Researcher: This site mixes greasy helical surface with charged side chains and a neighbouring loop, so a binder has to cover nonpolar groups without stranding charges. The target is a VapC toxin family PIN domain ribonuclease from the Telluria group.

Target sequence: MSAKCFLDTNTLVYILQGKEPLPGAKLSQAEAEANRKGEITLRLLQSSDIAIGVQVCNELCNIALRKGFNWLKTKEMLSALQLLSADILPLTLAVHKRGIFLHDKYRFHFYDALLLAAAIESGCAVFYSEDMQHGQIIENRLTIQNPFKV

Starting nanobody, numbered sequentially rather than by an antibody scheme: QVQLQESGGGLVQAGGSLRLSCAASGRNVSDKDYGWFRKAPGKEREFVAAIKWSNGKTYYADSVKGRFAFSRDNAKNTVYLQMNSLKPEDTAVYYCVAGFILIVGGTVLPFLAYWGQGTQVTVSS

This is the structural model for those sequences.
């Protein structure tokens, strides 16, 4: 059984951001890099025991609407996430209080601290994020990893 | 950067067989999942079959299990859909897809996908 892992919202955004070029067209370097990250995230979803929170789902919706991503594809991804995850963790008072503790101790931005709190509450061993310090260990139980680090 | 060319469609009587081919060209065609989807008039596009790059496992829609067989020839960068015991309800345009095919529960979702132009399959009663 692989270790349970939690995905940061921005990691999942690369899946929706991905570009599918017209026949004969080429992706820019930036577009190709975003597609590479999206593929890595898709492989994690397929091969890993994952958890996410309702907050992640809500943030995905907000980002997709704000950036004009394909809404049908966004809804399909949300449905797949619900099927892949054993739990979609609600934002409870316990998660909130742990979020305050993690913010105070580690100085994460508060919504990042909430996601880390949700990962701990769901029993995850790994938290996948591009924006946090790769290899940092939280509370001797959660390891932050950058899934795109080569 | 990936181009897909379907072939092998046509008109066939119920109970007959057809073999669809999808030749892939371009970058990184060998490390992708491949699939077949179909679109019939008045219906939403539906999943038919897929093959995962990672383990070579094949997946089929319930409506085609036991009748259709999906195979891949890596040397030719070509995938095939052998369609046996064809029924009028199999009539559709069949599209090849290459990319990442997420399979979870009863849901099959192509992501980062390249699509072929489609090939018509018509099954007369």
């Amino acid at each position: 059984m692989s270790a349970k892992c939690f995905l940061d919202t921005n990691t999942l955004v690369y899946i929706l951001q991905g570009k599918e070029p017209l026949p004969g067209a080429k992706l820019s370097q930036a577009e190709a890099e975003a597609n590479r990250k999206g593929e890595i995230t898709l492989r994690l979803l397929q091969s890993s025991d994952i958890a996410i929170g309702v907050q992640v789902c809500n943030e995905l919706c907000n980002i997709a609407l704000r950036k004009g991503f394909n809404w049908l594809k966004t809804k399909e991804m949300l449905s797949a996430l619900q099927l892949l995850s054993a739990d979609i963790l609600p934002l409870t008072l316990a998660v909130h209080k742990r979020g305050i503790f993690l913010h105070d101790k580690y100085r994460f931005h508060f919504y990042d601290a909430l996601l880390l709190a949700a990962a701990i509450e769901s029993g995850c061993a790994v938290f996948y994020s591009e924006d946090m310090q790769h290899g940092q260990i939280i509370e001797n139980r959660l390891t932050i990893q950058n899934p795109f680090k080569v | 950067q990936v181009q897909l060319q379907e072939s092998g469609g046509g008109l066939v009587q119920a109970g007959g067989s057809l073999r669809l081919s999808c030749a892939a060209s371009g970058r990184n065609v060998s490390d992708k999942d491949y699939g077949w989807f179909r679109k019939a008039p008045g219906k939403e596009r539906e999943f038919v079959a897929a093959i995962k790059w990672s383990n070579g496992k094949t997946y089929y829609a319930d409506s085609v299990k036991g009748r259709f067989a999906f195979s891949r020839d890596n040397a030719k960068n070509t995938v095939y859909l052998q369609m046996n015991s064809l029924k009028p309800e199999d009539t559709a345009v069949y599209y090849c897809v290459a990319g990442f095919i997420l399979i979870v529960g009863g849901t099959v979702l192509p992501f980062l996908a390249y699509w072929g132009q489609g090939t018509q399959v018509t099954v007369s009663s």

Modeller: Every structure and outcome here is a computational prediction, with no measurement behind it. Each step mutates the incumbent, the best binder so far.

Researcher: Binder Asp31, in CDR1, grazes target Glu39 and Arg43. What happens to binding with D31N?

Modeller: It likely stays put, so the starting design remains the incumbent. Asn31 only brushes Arg43, suggesting that the charge matters little in this pose.

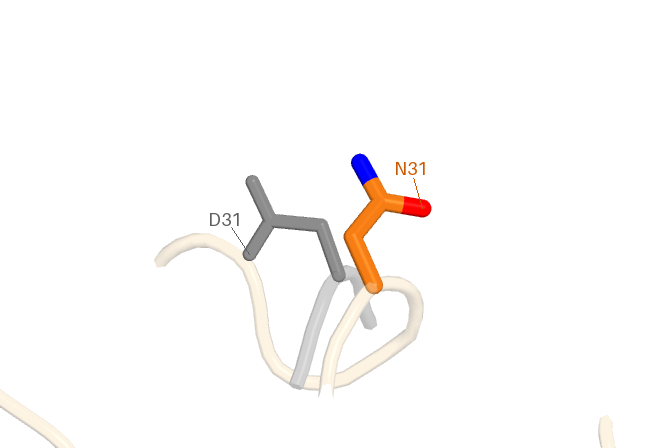
D31N, with no target residue near enough to draw; close-ups show old side chains gray, new ones orange and target residues blue. Throughout, dashed lines are the polar contacts of just the one model drawn; a bond that most other predictions lack is treated as absent in the text.

Researcher: In CDR3, Phe111 lies against target Ile15, Leu42, Lys73 and Met77, and Tyr114 against Pro21. Keep or cut F111A/Y114T?

Modeller: Cut; predicted binding is far worse. No reliable pose emerges. Removing two rings probably sacrifices nonpolar burial, though their shares cannot be separated.

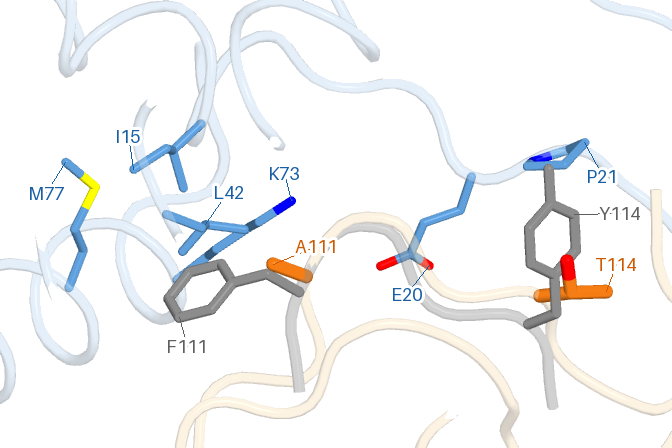
F111A/Y114T beside target Ile15, Pro21, Leu42 and Met77.

Researcher: CDR3's Leu109 rests on target Glu76. Would L109F be an upgrade?

Modeller: Yes, a predicted upgrade, and the new incumbent. Phe109 keeps Glu76 and adds target Ser79, Ala80 and Leu83. The broader ring seems to cover helix surface that leucine leaves open.

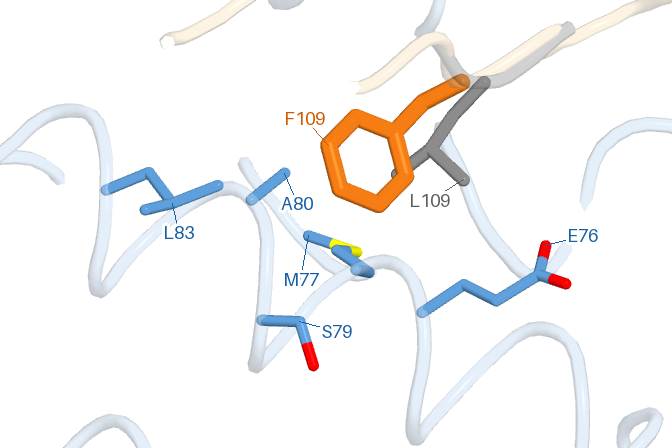
L109F beside target Glu76, Ser79, Ala80 and Leu83.

Researcher: CDR3's Leu102 meets target Gln46, and Tyr114 sits on target Pro21. Is L102Y/Y114M bad news?

Modeller: Yes, very bad news for predicted binding. The complex cannot be placed with confidence. Tyrosine may crowd position 102, or methionine may poorly replace a ring against proline.

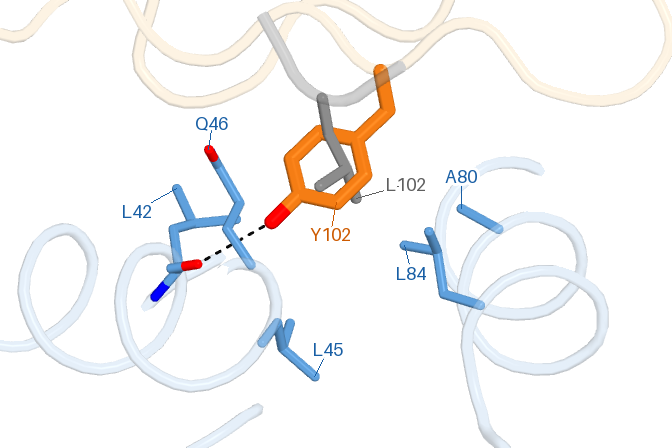
L102Y near target Leu42, Gln46 and Leu84.

Researcher: Also in CDR3, Phe100 contacts target Leu42, Arg43 and Gln46, while Leu112 nestles against Gly18, Gly38, Glu39 and Leu42. What does F100L/L112Y do?

Modeller: Binding likely falls sharply. With no trustworthy pose, I can only suspect that tyrosine overfills the space by the glycines, or that position 100 misses its ring.

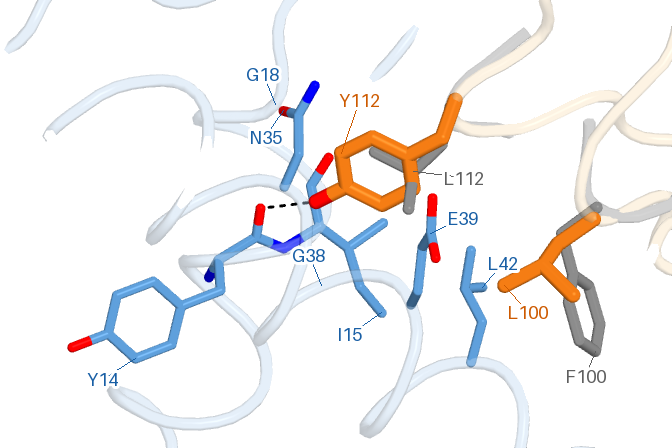
F100L/L112Y near target Gly18, Gly38, Glu39 and Leu42.

Researcher: Leu102 touches target Gln46, and CDR3's Ala113 makes a backbone hydrogen bond to target Glu20. Your call on L102I/A113L?

Modeller: Keep; predicted binding improves greatly, making this the incumbent. Ile102 touches both Gln46 and target Leu84, and Leu113 preserves the backbone bond. Binder Asp31 and Lys32 gain salt bridges to target Arg43 and Glu39, and binder Gln1 bonds to target Leu27's backbone. The whole nanobody may seat better, but neither mutation can take sole credit.

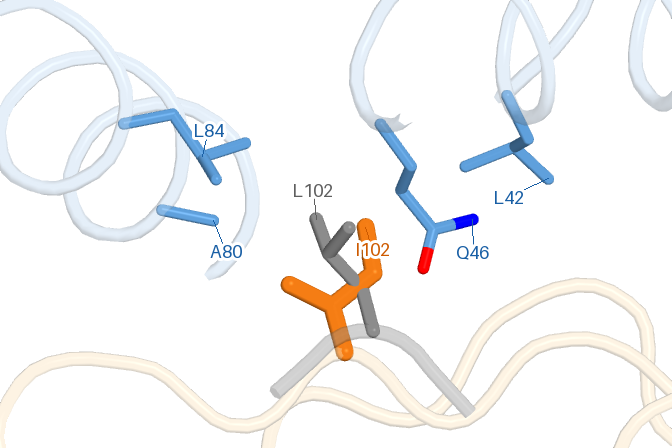
L102I beside target Gln46 and Leu84.

Researcher: CDR1's Asp33 skims target Gln46, Ile102 contacts Gln46 and Leu84, and CDR3's Val104 covers target Leu83 and Leu84. Would D33S/I102R/V104I be an upgrade?

Modeller: No, a large predicted downgrade. Ser33 has no stable contact, Arg102 keeps the same partners, and Ile104 adds target Ala80. Binder Lys52 loses its hydrogen bond to Gln46. That loss, or a charge against greasy Leu84, could be responsible.

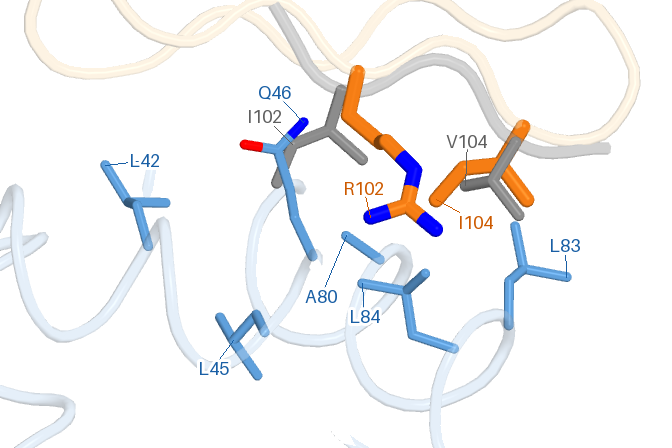
I102R/V104I beside target Gln46, Ala80, Leu83 and Leu84.

Researcher: Besides filling the space by the target's glycines, Leu112 bonds through its backbone to target Glu20. Does L112P hurt?

Modeller: Yes, predicted binding suffers badly. Pro112 merely grazes target Lys73, the pose shifts, and binder Pro110 loses its backbone bond to Lys73. Proline lacks both an amide hydrogen and leucine's reach, which probably unseats the loop.

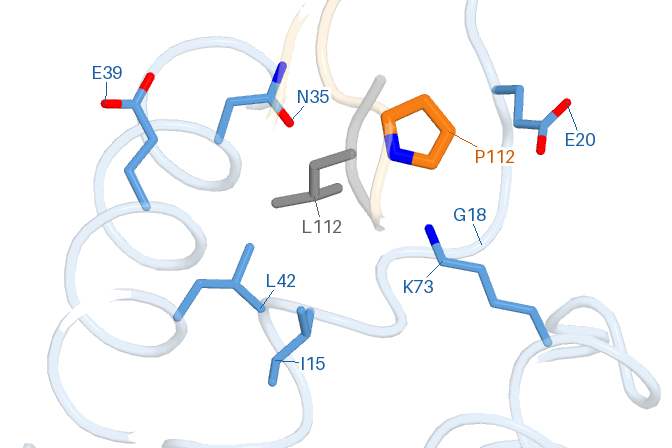
L112P near target Gly18, Glu20, Leu42 and Lys73.

Researcher: In CDR1, Asp31 and Lys32 pair with target Arg43 and Glu39, while Phe109 spans the helix from target Glu76 to Leu83. What happens with D31E/K32Y/F109W?

Modeller: Binding likely holds level, and the incumbent stays. Glu31 keeps the salt bridge, Tyr32 lies against Glu39 and hydrogen-bonds to it, and Trp109 loses Leu83. Gains and losses may cancel.

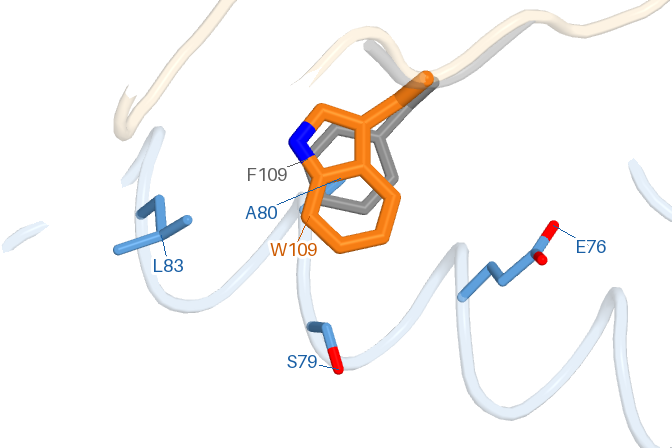
F109W beside target Glu76, Ser79, Ala80 and Leu83.

Researcher: Those salt bridges remain, then, and CDR3's Pro110 has its backbone bond to target Lys73. Keep or cut D31E/K32Y/P110S?

Modeller: Keep; predicted binding improves, and all three enter the incumbent. Tyr32 again touches and bonds to target Glu39, Glu31 only skims Arg43, and Ser110 retains the backbone bond. Compared with the previous step, either serine or keeping Phe109 could make the difference; the contacts do not settle it.

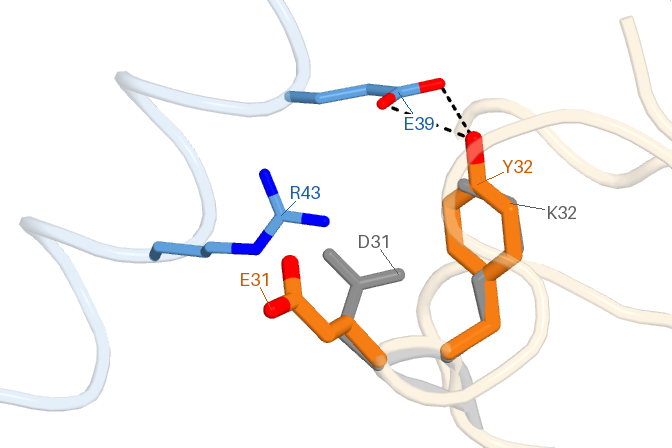
D31E/K32Y beside target Glu39 and Arg43.

Researcher: Leu112 still contacts target Gly18, Gly38, Glu39 and Leu42 and bonds to Glu20. Would L112S be an upgrade?

Modeller: No, a steep predicted downgrade. Ser112 hardly reaches Glu20, the pose moves, and binder Ser110 and Phe111 lose target Lys73. Serine has the amide hydrogen that proline lacks, so leucine's nonpolar bulk appears important in itself.

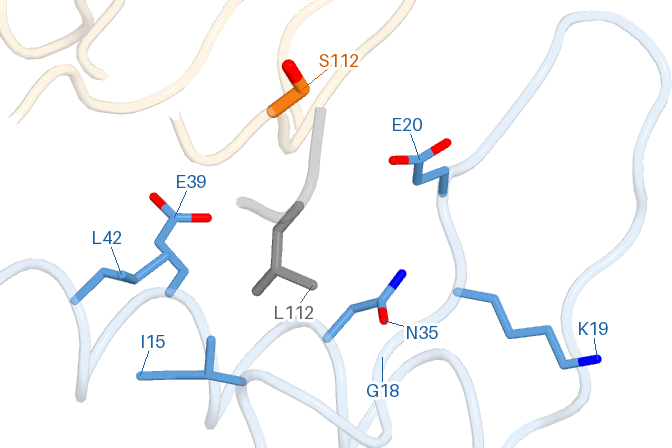
L112S near target Gly18, Glu20, Glu39 and Leu42.

Researcher: Tyr32 engages target Glu39, Ile102 touches Gln46 and Leu84, and Leu113's backbone holds Glu20. Is Y32R/I102V/L113Y bad news?

Modeller: Yes, modelled binding is much worse. Yet Arg32 forms a salt bridge with Glu39, Val102 keeps its partners, and Tyr113 keeps its bond while leaning on Glu20. Binder Trp115 loses a hydrogen bond to Glu20, but the contacts hardly explain so large a drop.

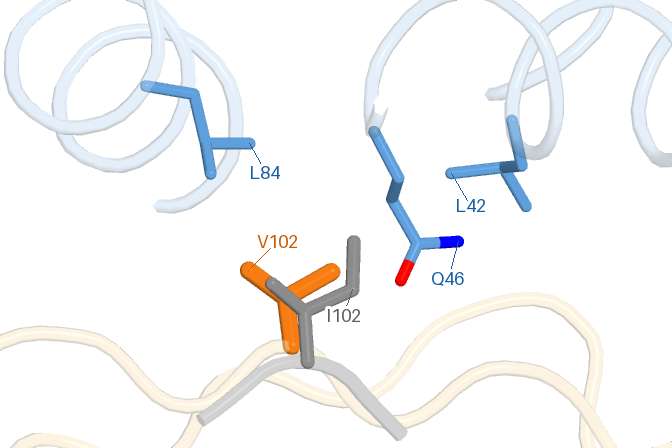
I102V beside target Leu42, Gln46 and Leu84.

Researcher: Leu113 contacts the target only through that backbone bond to Glu20. What happens with L113K?

Modeller: Binding likely goes down. Lys113 adds a salt bridge to Glu20 but sits near the like charge of target Lys73, and binder Leu112 loses its own Glu20 bond. Those costs seem to outweigh the new pairing.

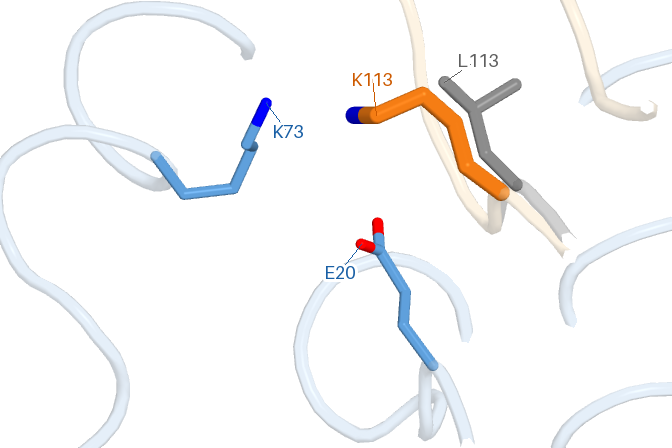
L113K with target Glu20 and Lys73.

Researcher: Leu112 lies by the target's glycines, both it and Leu113 bond to target Glu20, and Tyr114 covers Pro21. Your call on L112F/L113V/Y114R?

Modeller: Cut; predicted binding worsens greatly. All three new residues make only glancing contacts, and both backbone bonds vanish. Phenylalanine may not fit leucine's space, though any of the three could displace the loop.

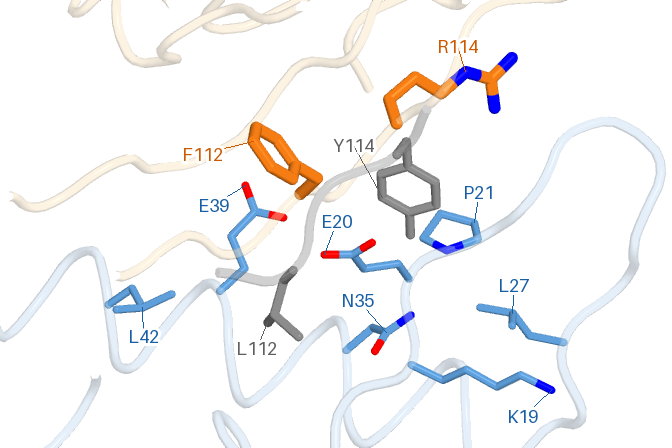
L112F/Y114R near target Glu20, Pro21, Glu39 and Leu42.

Researcher: Suppose L113D replaces Leu113, whose backbone bonds to target Glu20. An upgrade?

Modeller: No, a predicted downgrade. Asp113 just brushes target Lys73, both backbone bonds to Glu20 go, and binder Tyr114 leaves target Pro21. Glu20 may repel aspartate. Since lysine also loses, this spot between opposite charges seems to suit neither sign.

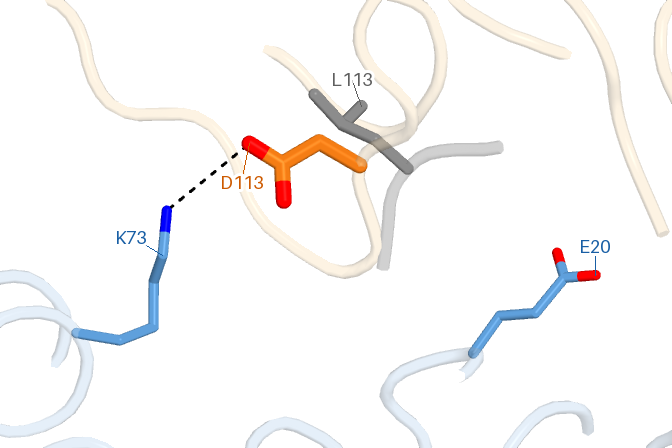
L113D with target Glu20 and Lys73.

Researcher: Phe109 covers target Glu76, Ser79, Ala80 and Leu83, Leu112 sits by the glycines, and both it and Leu113 hold target Glu20. Does F109S/L112M/L113Y hurt?

Modeller: Yes, severely, in the prediction. The pose shifts, leaving Ser109 only a hydrogen bond to Glu76 and Met112 only its backbone bond, while Tyr113 moves onto target Asn35, Glu39 and Leu42. Lost packing at both 109 and 112 is a plausible cause.

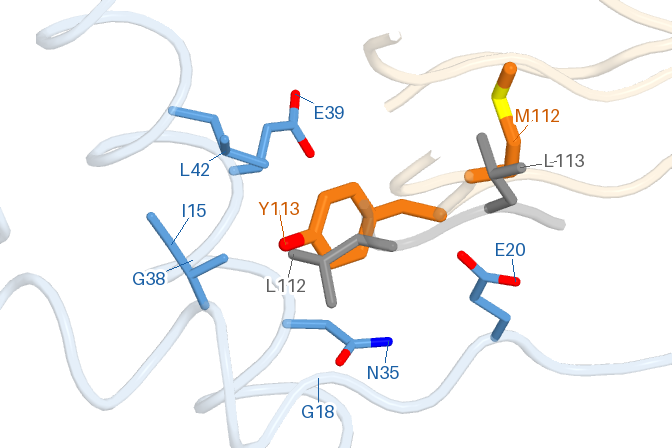
L112M/L113Y near target Glu20, Asn35, Glu39 and Leu42.

Researcher: Which design comes out best overall?

Modeller: The one carrying D31E/K32Y/L102I/L109F/P110S/A113L. It has a confidently modelled interface and is predicted to bind far better than the start.

Its sequence: QVQLQESGGGLVQAGGSLRLSCAASGRNVSEYDYGWFRKAPGKEREFVAAIKWSNGKTYYADSVKGRFAFSRDNAKNTVYLQMNSLKPEDTAVYYCVAGFIIIVGGTVFSFLLYWGQGTQVTVSS

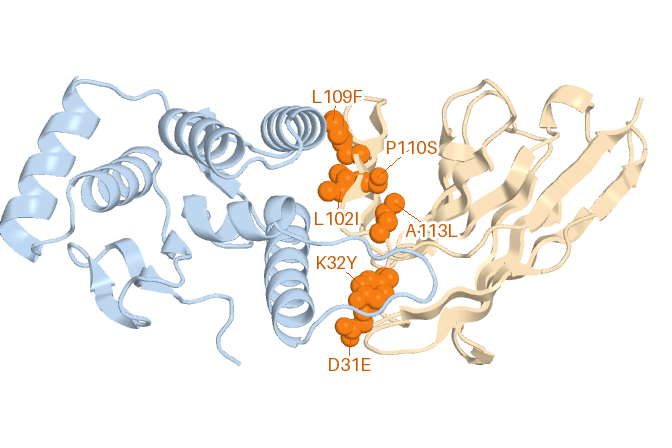
The final complex, with the target pale blue, the binder pale orange and side chains that differ from the start as orange spheres.

Researcher: So what does this target want from a binder?

Modeller: The predictions favor a largely nonpolar CDR3 fitted closely to the helices. The clearest evidence supports leucine at 112, against target Gly18, Gly38 and Leu42, and phenylalanine at 109, reaching target Ala80 and Leu83. Rings at 100, 111 and 114 and branched aliphatic residues at 102 and 104 also carry the interface, although these change only in combinations.

Around that core, the predictions favor backbone bonds from binder 112 and 113 to target Glu20 and from 110 to Lys73, an uncharged residue such as leucine at 113, and possibly tyrosine at 32 against target Glu39. They disfavor proline or serine at 112, either charge at 113 and, less certainly, rings at 112 or bulkier residues at 102. A new salt bridge does not appear to repay disturbing the loop's fit.